Student: The target is an ABC transporter arginine-binding protein from Pasteurellaceae.

Target sequence: MHKKTITFAMEPSYAPFETTNEKGEVIGFDVDIAKALCEELKATCEFKTQSFDSLIAGLKFKNFDAIISGMDITEARQKQVAFTNAYLENSVSYVAMKGKFTPETAKNVGVQNGTTFQQYLSKNAKQYNLKPYASLQSAVLDLKNGRVDMVFGDTPVLAEWLKTEKELDFVVKK

Starting minibinder: MSRLTREQIEALFGVERRVSRSRLARRFGSRAEEVRFHGIALTLDDLREAGLEAVPVRETVRVDGREVEVTRQRLVPA

Predicted complex (target, then binder):
Amino acid sequence: MHKKTITFAMEPSYAPFETTNEKGEVIGFDVDIAKALCEELKATCEFKTQSFDSLIAGLKFKNFDAIISGMDITEARQKQVAFTNAYLENSVSYVAMKGKFTPETAKNVGVQNGTTFQQYLSKNAKQYNLKPYASLQSAVLDLKNGRVDMVFGDTPVLAEWLKTEKELDFVVKK
Amino acid sequence: MSRLTREQIEALFGVERRVSRSRLARRFGSRAEEVRFHGIALTLDDLREAGLEAVPVRETVRVDGREVEVTRQRLVPA
Repeated sequence: MHKKTITFAMEPSYAPFETTNEKGEVIGFDVDIAKALCEELKATCEFKTQSFDSLIAGLKFKNFDAIISGMDITEARQKQVAFTNAYLENSVSYVAMKGKFTPETAKNVGVQNGTTFQQYLSKNAKQYNLKPYASLQSAVLDLKNGRVDMVFGDTPVLAEWLKTEKELDFVVKK
Repeated sequence: MSRLTREQIEALFGVERRVSRSRLARRFGSRAEEVRFHGIALTLDDLREAGLEAVPVRETVRVDGREVEVTRQRLVPA
């Protein structure tokens, strides 16, 4: 009678919130929350993965039931979809190659498409040339290759990247 | 056909309380001036079909020792 499966969508290159394990299964903080909700509801959890900038359109087209993907609640997004109340508060940071750039010296800044980071920098940091990326992984690769000077994004996500990317570090505005 | 039920919508809207009361409770510290709030997104159609409306309520909350004005959602019968 009632819906037995709840399908959540996410962009899974976003540890510690969502990533994939060696078997191709999604894991992370957001996945644990979704599974706990499904368990309480005695429903099967299913997960779909796609690029972050396509999630709201996919939700509106009913390709899945809900988005849980480290997605900030914003006024603009609330015109298109409903949001629960926040389950997490978070921060944002810049990362760069160690010793190469500061926020004052940087010119090219990588951001993920469709994010509040892109909107924030477009409004508040017009000195930067924003380079959009489909994923944070792509932005980090270009940071390492020198195609961007910094990447701007969620602090916990960037911290996860820094665990293995030893030539990168957080940079702070002064 | 493939629509969230009223019970499912209500449970999803309780996510913040469930996270805070469970072994999943975790805080990621803030090191920047901006505070970001993550939520679960649903369709407006599912709320309407369940006879529900999410109405905005403004309130002040503390984040890292600072007062921040946020908009919360309250589910009400439509």

Tutor: All structures and binding effects here are model predictions, so experiments might show something different.

Student: Do the binder edits Val15 to Phe, Leu24 to Ile and Ile40 to Ser together make a better or a worse binder?

Tutor: A worse one, by prediction. Ser40, in a binder loop, keeps its backbone hydrogen bonds to target Thr84 and adds one to Ile67, but gives up isoleucine's packing against Ile68 and Tyr87. Helical Phe15 trades target Thr84 and Tyr87 for Ile33 and Ile68, while Ile24 leaves target Asp32. Lost hydrophobic contact may matter, but no single edit can be blamed. The starting design remains the parent.

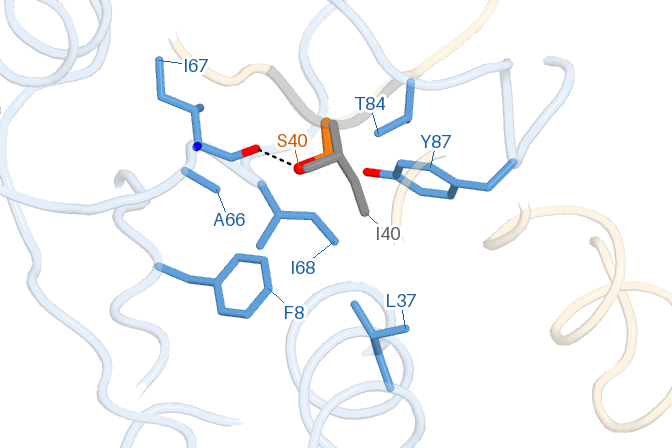
Ile40 to Ser near target Ile67, Ile68, Thr84 and Tyr87, with the old side chain gray, the new one orange and target residues blue. Here and below, any dashes link polar atoms that lie close in one sampled model; a bond that most other predictions lack is treated as absent in the text.

Student: Would a mutant with Glu7 to Ala, Phe37 to Leu and Gln73 to Arg bind better or worse than the parent?

Tutor: About the same in the model, so the parent stays. Leu37, on the binder's first strand, preserves the backbone pairing with target Ile73 and the contacts with Ala86 and Glu89. Arg73 keeps the backbone hydrogen bond to target Asn85, and Ala7 only grazes target Leu41. Backbone bonds can survive a change of side chain, which may explain the tolerance.

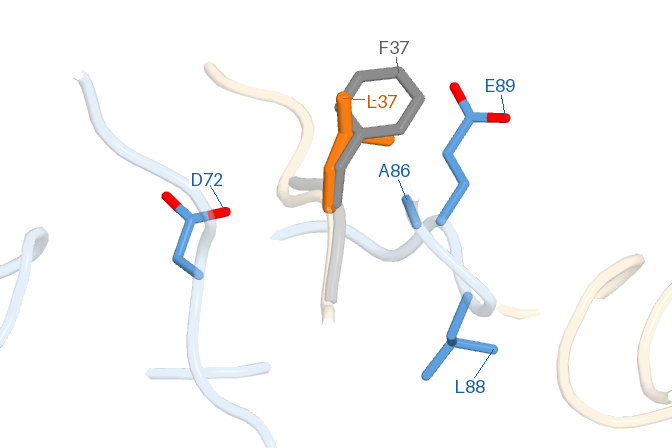
Phe37 to Leu beside target Asp72, Ala86, Leu88 and Glu89.

Student: I'm worried that Leu12 to Tyr, Val15 to Ile and Glu34 to Asn might wreck binding. Should I be?

Tutor: Yes, binding is predicted to worsen, and the edits are dropped. Tyr12, on the first helix, touches more of the target's hydrophobic patch around Phe8 and Leu37, and Asn34 hydrogen bonds to target Tyr120. But Ile15 loses target Thr84 and Tyr87, and binder Leu4 leaves target Ile6 and Asp65. Perhaps the larger side chains shift the helix.

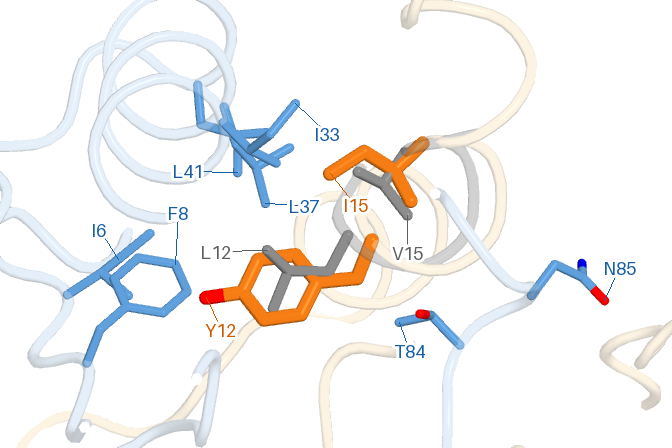
Leu12 to Tyr and Val15 to Ile among target Ile6, Phe8, Ile33, Leu37, Leu41 and Thr84.

Student: Does the Thr43 to Asn mutant gain or lose affinity?

Tutor: Neither; predicted affinity is unchanged, as is the parent. This loop residue still rests against target Leu59 and now hydrogen bonds to the backbone of Leu59 and Lys60. The new bonds may simply replace ones those groups would make with water.

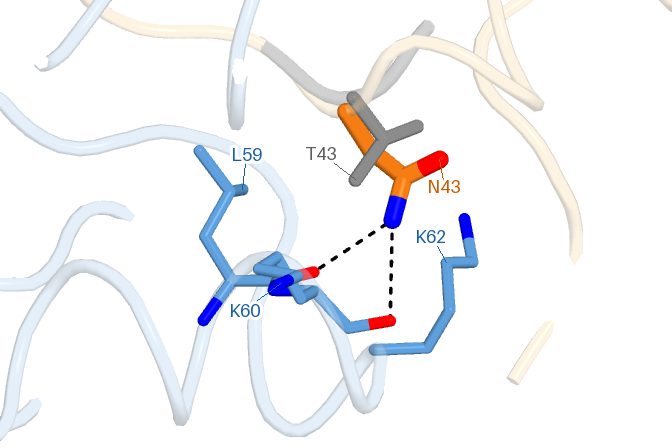
Thr43 to Asn beside target Leu59, Lys60 and Lys62.

Student: Do Leu4 to Arg, Arg36 to Asn and Leu42 to Tyr improve affinity?

Tutor: No, computed affinity drops, so none is kept. Leu4 lies against target Ile6 and Asp65, whereas Arg4 finds no stable partner. On the first strand, Asn36 hydrogen bonds to target Asp72, Asn90 and Asp154, but lacks arginine's salt bridge to Asp72 and its reach to Thr116 and Phe117. Either loss could outweigh Tyr42's new packing along target Ala82 to Thr84.

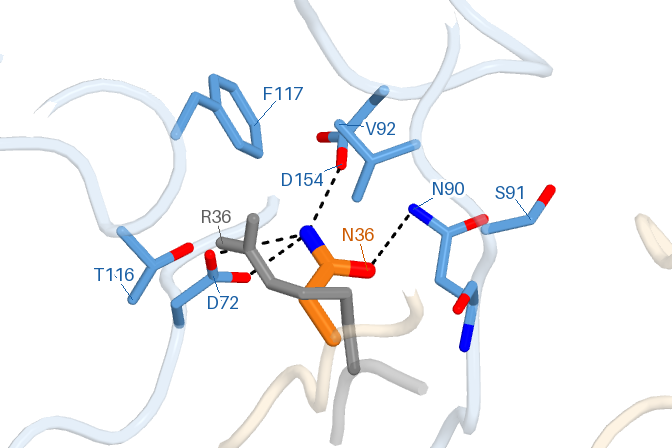
Arg36 to Asn near target Asp72, Asn90, Thr116, Phe117 and Asp154.

Student: True or false: relative to the parent, Phe28 to Tyr would favor binding.

Tutor: False; modelled binding is unaffected, and the parent stands. Phe28, in a loop, sits against target Phe17, Leu88 and Pro156, while Tyr28 only brushes Ser91, Thr155 and Pro156. That packing seems to contribute little.

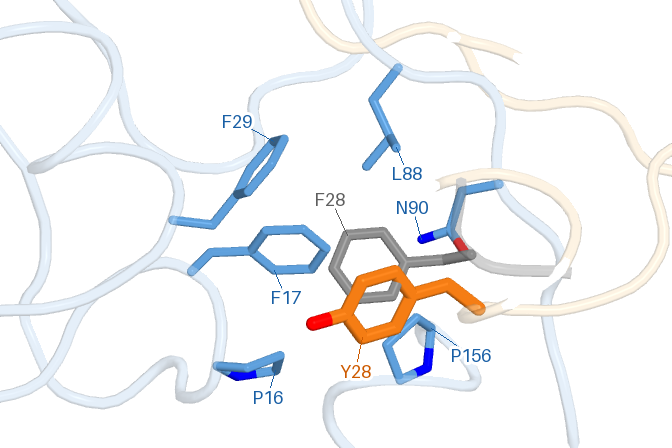
Phe28 to Tyr near target Phe17, Leu88 and Pro156.

Student: Do Glu34 to Ser and Leu47 to Phe make a better or a worse binder?

Tutor: A worse one in the predictions, so both are discarded. Ser34 still touches target Tyr120 and adds backbone pairing with Val92. Phe47, on the second helix, meets target Ala82 just as leucine does. These contacts don't explain the decline.

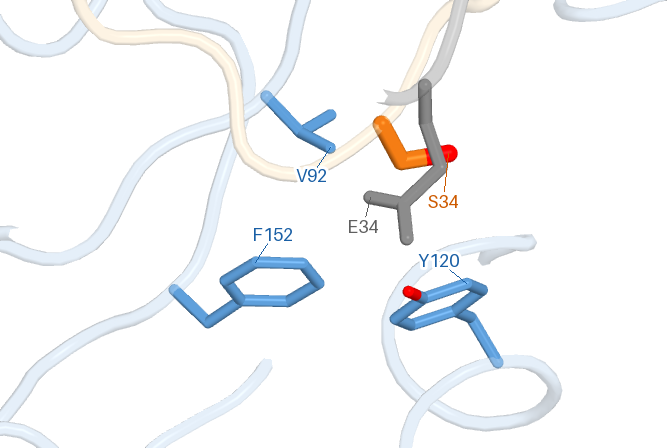
Glu34 to Ser beside target Val92, Tyr120 and Phe152.

Student: Would a mutant with Ser30 to Lys, Ile40 to Leu and Arg72 to Ala bind better or worse?

Tutor: Worse than the parent, the model says, and it is set aside. Position 30 hardly meets the target either way, and Ala72 gives up most of the contact with target Asn85. Leu40, like serine earlier, holds target Thr84 but loses Ile68 and Tyr87. Leucine is hydrophobic too, so isoleucine's branching may matter, though neither replacement appears alone.

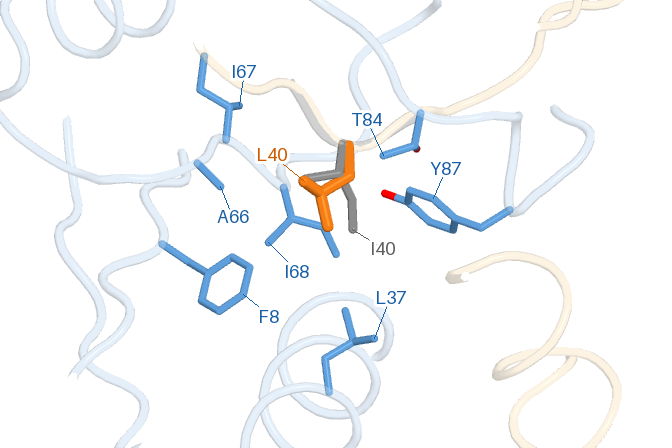
Ile40 to Leu near target Ile68, Thr84 and Tyr87.

Student: Should I worry that Glu34 to Leu might harm binding?

Tutor: No, it seems to leave predicted binding alone, and the parent stays. Leu34, on the first strand, keeps target Tyr120 and gains packing and backbone pairing with Val92. Glutamate's charge therefore looks dispensable, yet a hydrophobic replacement earns nothing.

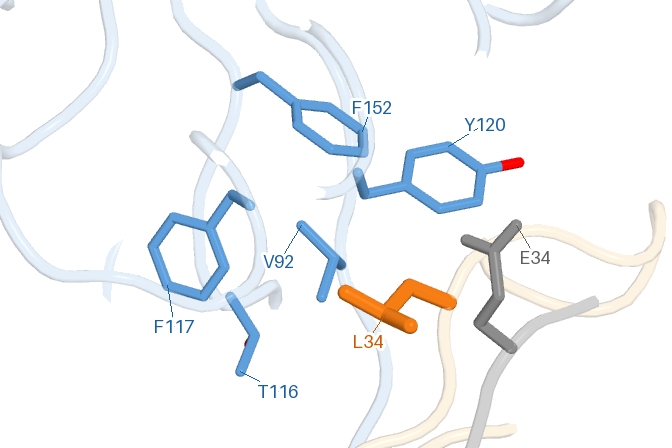
Glu34 to Leu near target Val92, Phe117 and Tyr120.

Student: Does a mutant with Leu24 to Phe and Thr43 to Asp gain or lose affinity?

Tutor: Neither, as computed, so it isn't carried forward. Phe24 moves from target Asp32 to Phe29, while Asp43 keeps target Leu59 and forms a salt bridge with Lys62. Binder Asp46 already pairs with that lysine in the parent, so another acid may add little.

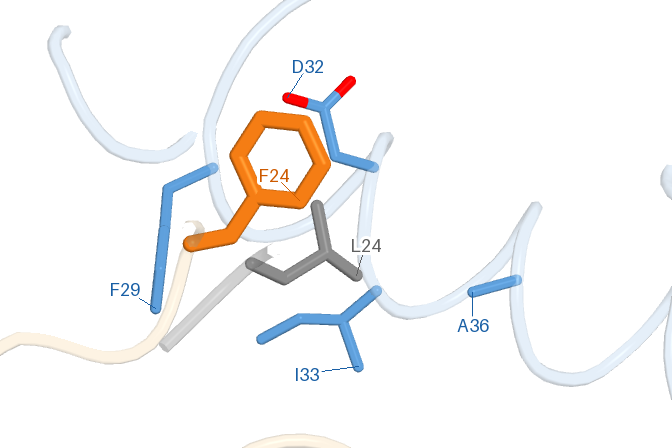
Leu24 to Phe near target Phe29, Asp32 and Ile33.

Student: Does Arg31 to Pro improve affinity?

Tutor: No, predicted affinity is steady, and the parent is retained. Arg31, in a loop, has no lasting target contact, and proline only skims target Val92. Little is lost or gained.

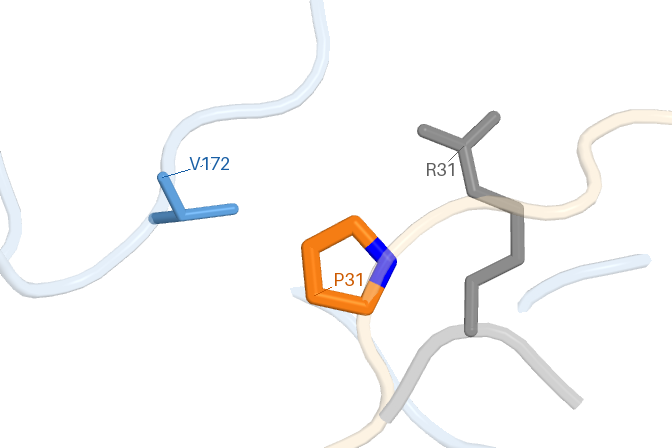
Arg31 to Pro with target Val172.

Student: True or false: Phe37 to Asn would favor binding.

Tutor: False; binding is expected to be unaffected, so the parent holds. Asn37 loses contact with target Glu89 but keeps Ala86 and the backbone pairing with Ile73. Together with the leucine mutant, this suggests that the backbone matters more here than the ring.

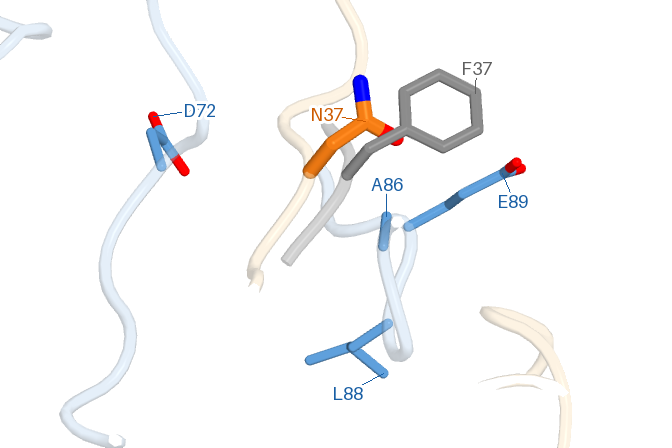
Phe37 to Asn beside target Asp72, Ala86, Leu88 and Glu89.

Student: Do Phe13 to Trp, Gly29 to Arg and His38 to Lys make a better or a worse binder?

Tutor: A better one by prediction, and this mutant becomes the parent. Lys38, on the first strand, retains histidine's backbone pairing with target Tyr87 and Leu88. It loses the hydrogen bond to Asn90 but forms salt bridges with Asp72 and Asp154, an acidic site that should suit a long, positive side chain. Helical Trp13 keeps target Phe83 and Thr84, adding packing against Ala82 and backbone bonds with Asn85. Arg29 has no steady partner. Lysine and tryptophan are both plausible contributors, but their shares can't be separated.

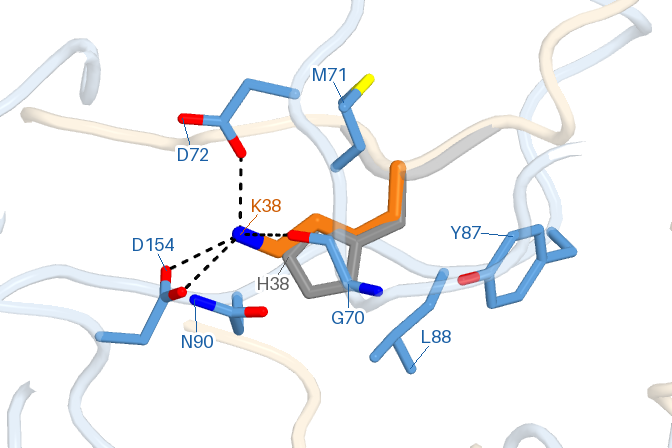
His38 to Lys among target Gly70, Asp72, Tyr87, Leu88, Asn90 and Asp154.

Student: Would a mutant with Ser2 to Ala and Val70 to Tyr bind better or worse than this parent?

Tutor: Better, in the model, so both edits are carried forward. Ala2 replaces serine's hydrogen bonds to target Lys3 with simple packing. On the third strand, Val70 makes no consistent contact, whereas tyrosine reaches target Ile73. Covering that hydrophobic side chain may help, though neither edit is isolated.

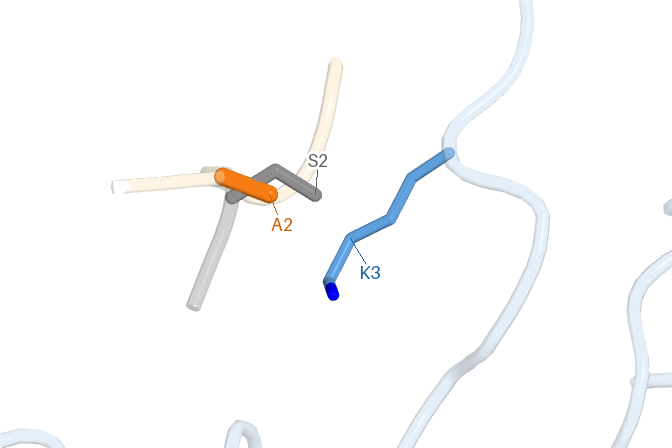
Ser2 to Ala beside target Lys3.

Student: I'm worried about Val35 to His. Should I be?

Tutor: No, predicted binding stays comparable, and the parent remains. His35, on the first strand, keeps valine's contact with target Glu89 and adds a hydrogen bond to it. As at position 43, an extra polar bond brings no evident benefit.

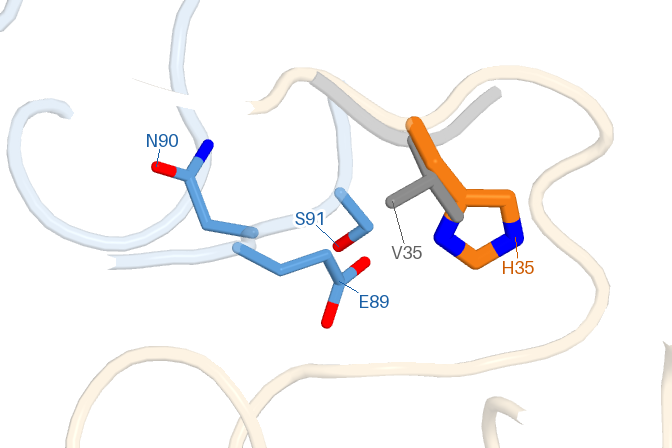
Val35 to His beside target Glu89, Asn90 and Ser91.

Student: Does the Arg31 to Asp mutant gain or lose affinity?

Tutor: It gains predicted affinity and becomes the parent. Where arginine has no stable partner, aspartate hydrogen bonds to the backbone of target Lys173. Nearby contacts shift too: binder Arg23 forms a salt bridge with target Asp32, Arg26 meets Ala159 and Arg27 meets Leu88, while Phe28 leaves Thr155, Pro156 and Ala159. Proline also removes the arginine, without benefit in the earlier parent, so the gain probably reflects something aspartate supplies, perhaps by repositioning this arginine-rich loop.

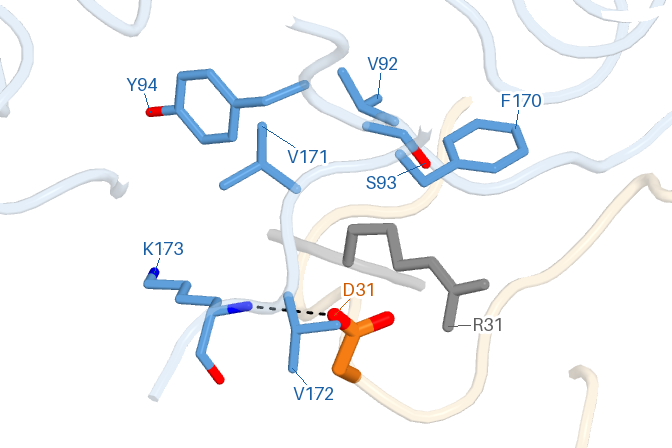
Arg31 to Asp near target Val92, Phe170, Val172 and Lys173.

Student: Does Leu4 to Ser improve affinity?

Tutor: No, computed affinity drops, and the edit is rejected. Small, polar serine loses leucine's contacts with target Ile6 and Asp65. Farther away, salt bridges from binder Arg21 and Arg23 also disappear. Arginine at position 4 loses the same local contacts, which suggests that leucine anchors this end of the binder.

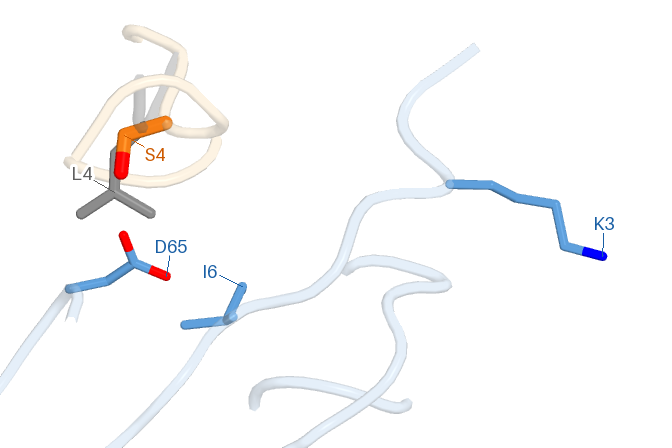
Leu4 to Ser near target Lys3, Ile6 and Asp65.

Student: Which design is best overall?

Tutor: The one combining Ser2 to Ala, Phe13 to Trp, Gly29 to Arg, Arg31 to Asp, His38 to Lys and Val70 to Tyr. It is predicted to bind far better than the start, with a confidently modelled interface.

Final sequence: MARLTREQIEALWGVERRVSRSRLARRFRSDAEEVRFKGIALTLDDLREAGLEAVPVRETVRVDGREVEYTRQRLVPA

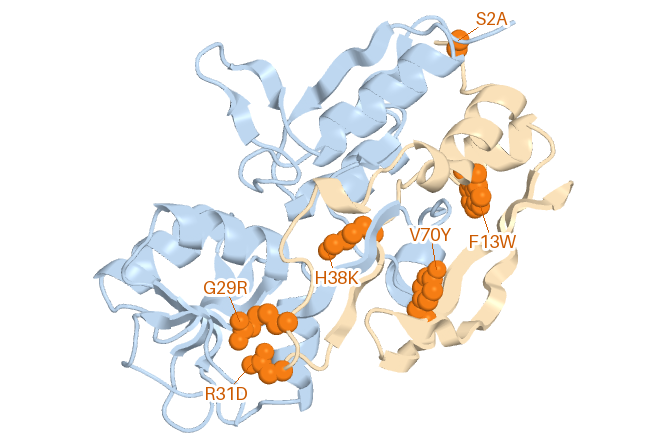
The whole final complex, with the target pale blue, the binder pale orange and side chains that differ from the start as orange spheres.

Student: What does this target want from a binder?

Tutor: The predictions favor a strand and loop, binder positions 34 to 42, that pair backbone to backbone with the target. From there, long positive side chains, Arg36 and Lys38, reach target Asp72, with lysine also meeting Asp154.

They also favor well-fitted hydrophobic residues: Leu4 against target Ile6, Leu12 and Val15 against Leu37, and Ile40 against Ile68 and Tyr87. Large aromatics appear welcome at 13, beside target Phe83, and at 70, beside Ile73. Aspartate is preferred at 31, near target Lys173. Of these, only Leu4 and Asp31 are supported by single edits.

Binder positions 28, 35, 37 and 43 tolerate the replacements tried, and added hydrogen bonds at 35 or 43 bring no predicted gain. Avoid a polar residue at 4, and be wary of enlarging 12 or 15, shortening Arg36 or replacing Ile40, since each occurs in mutants predicted to bind worse.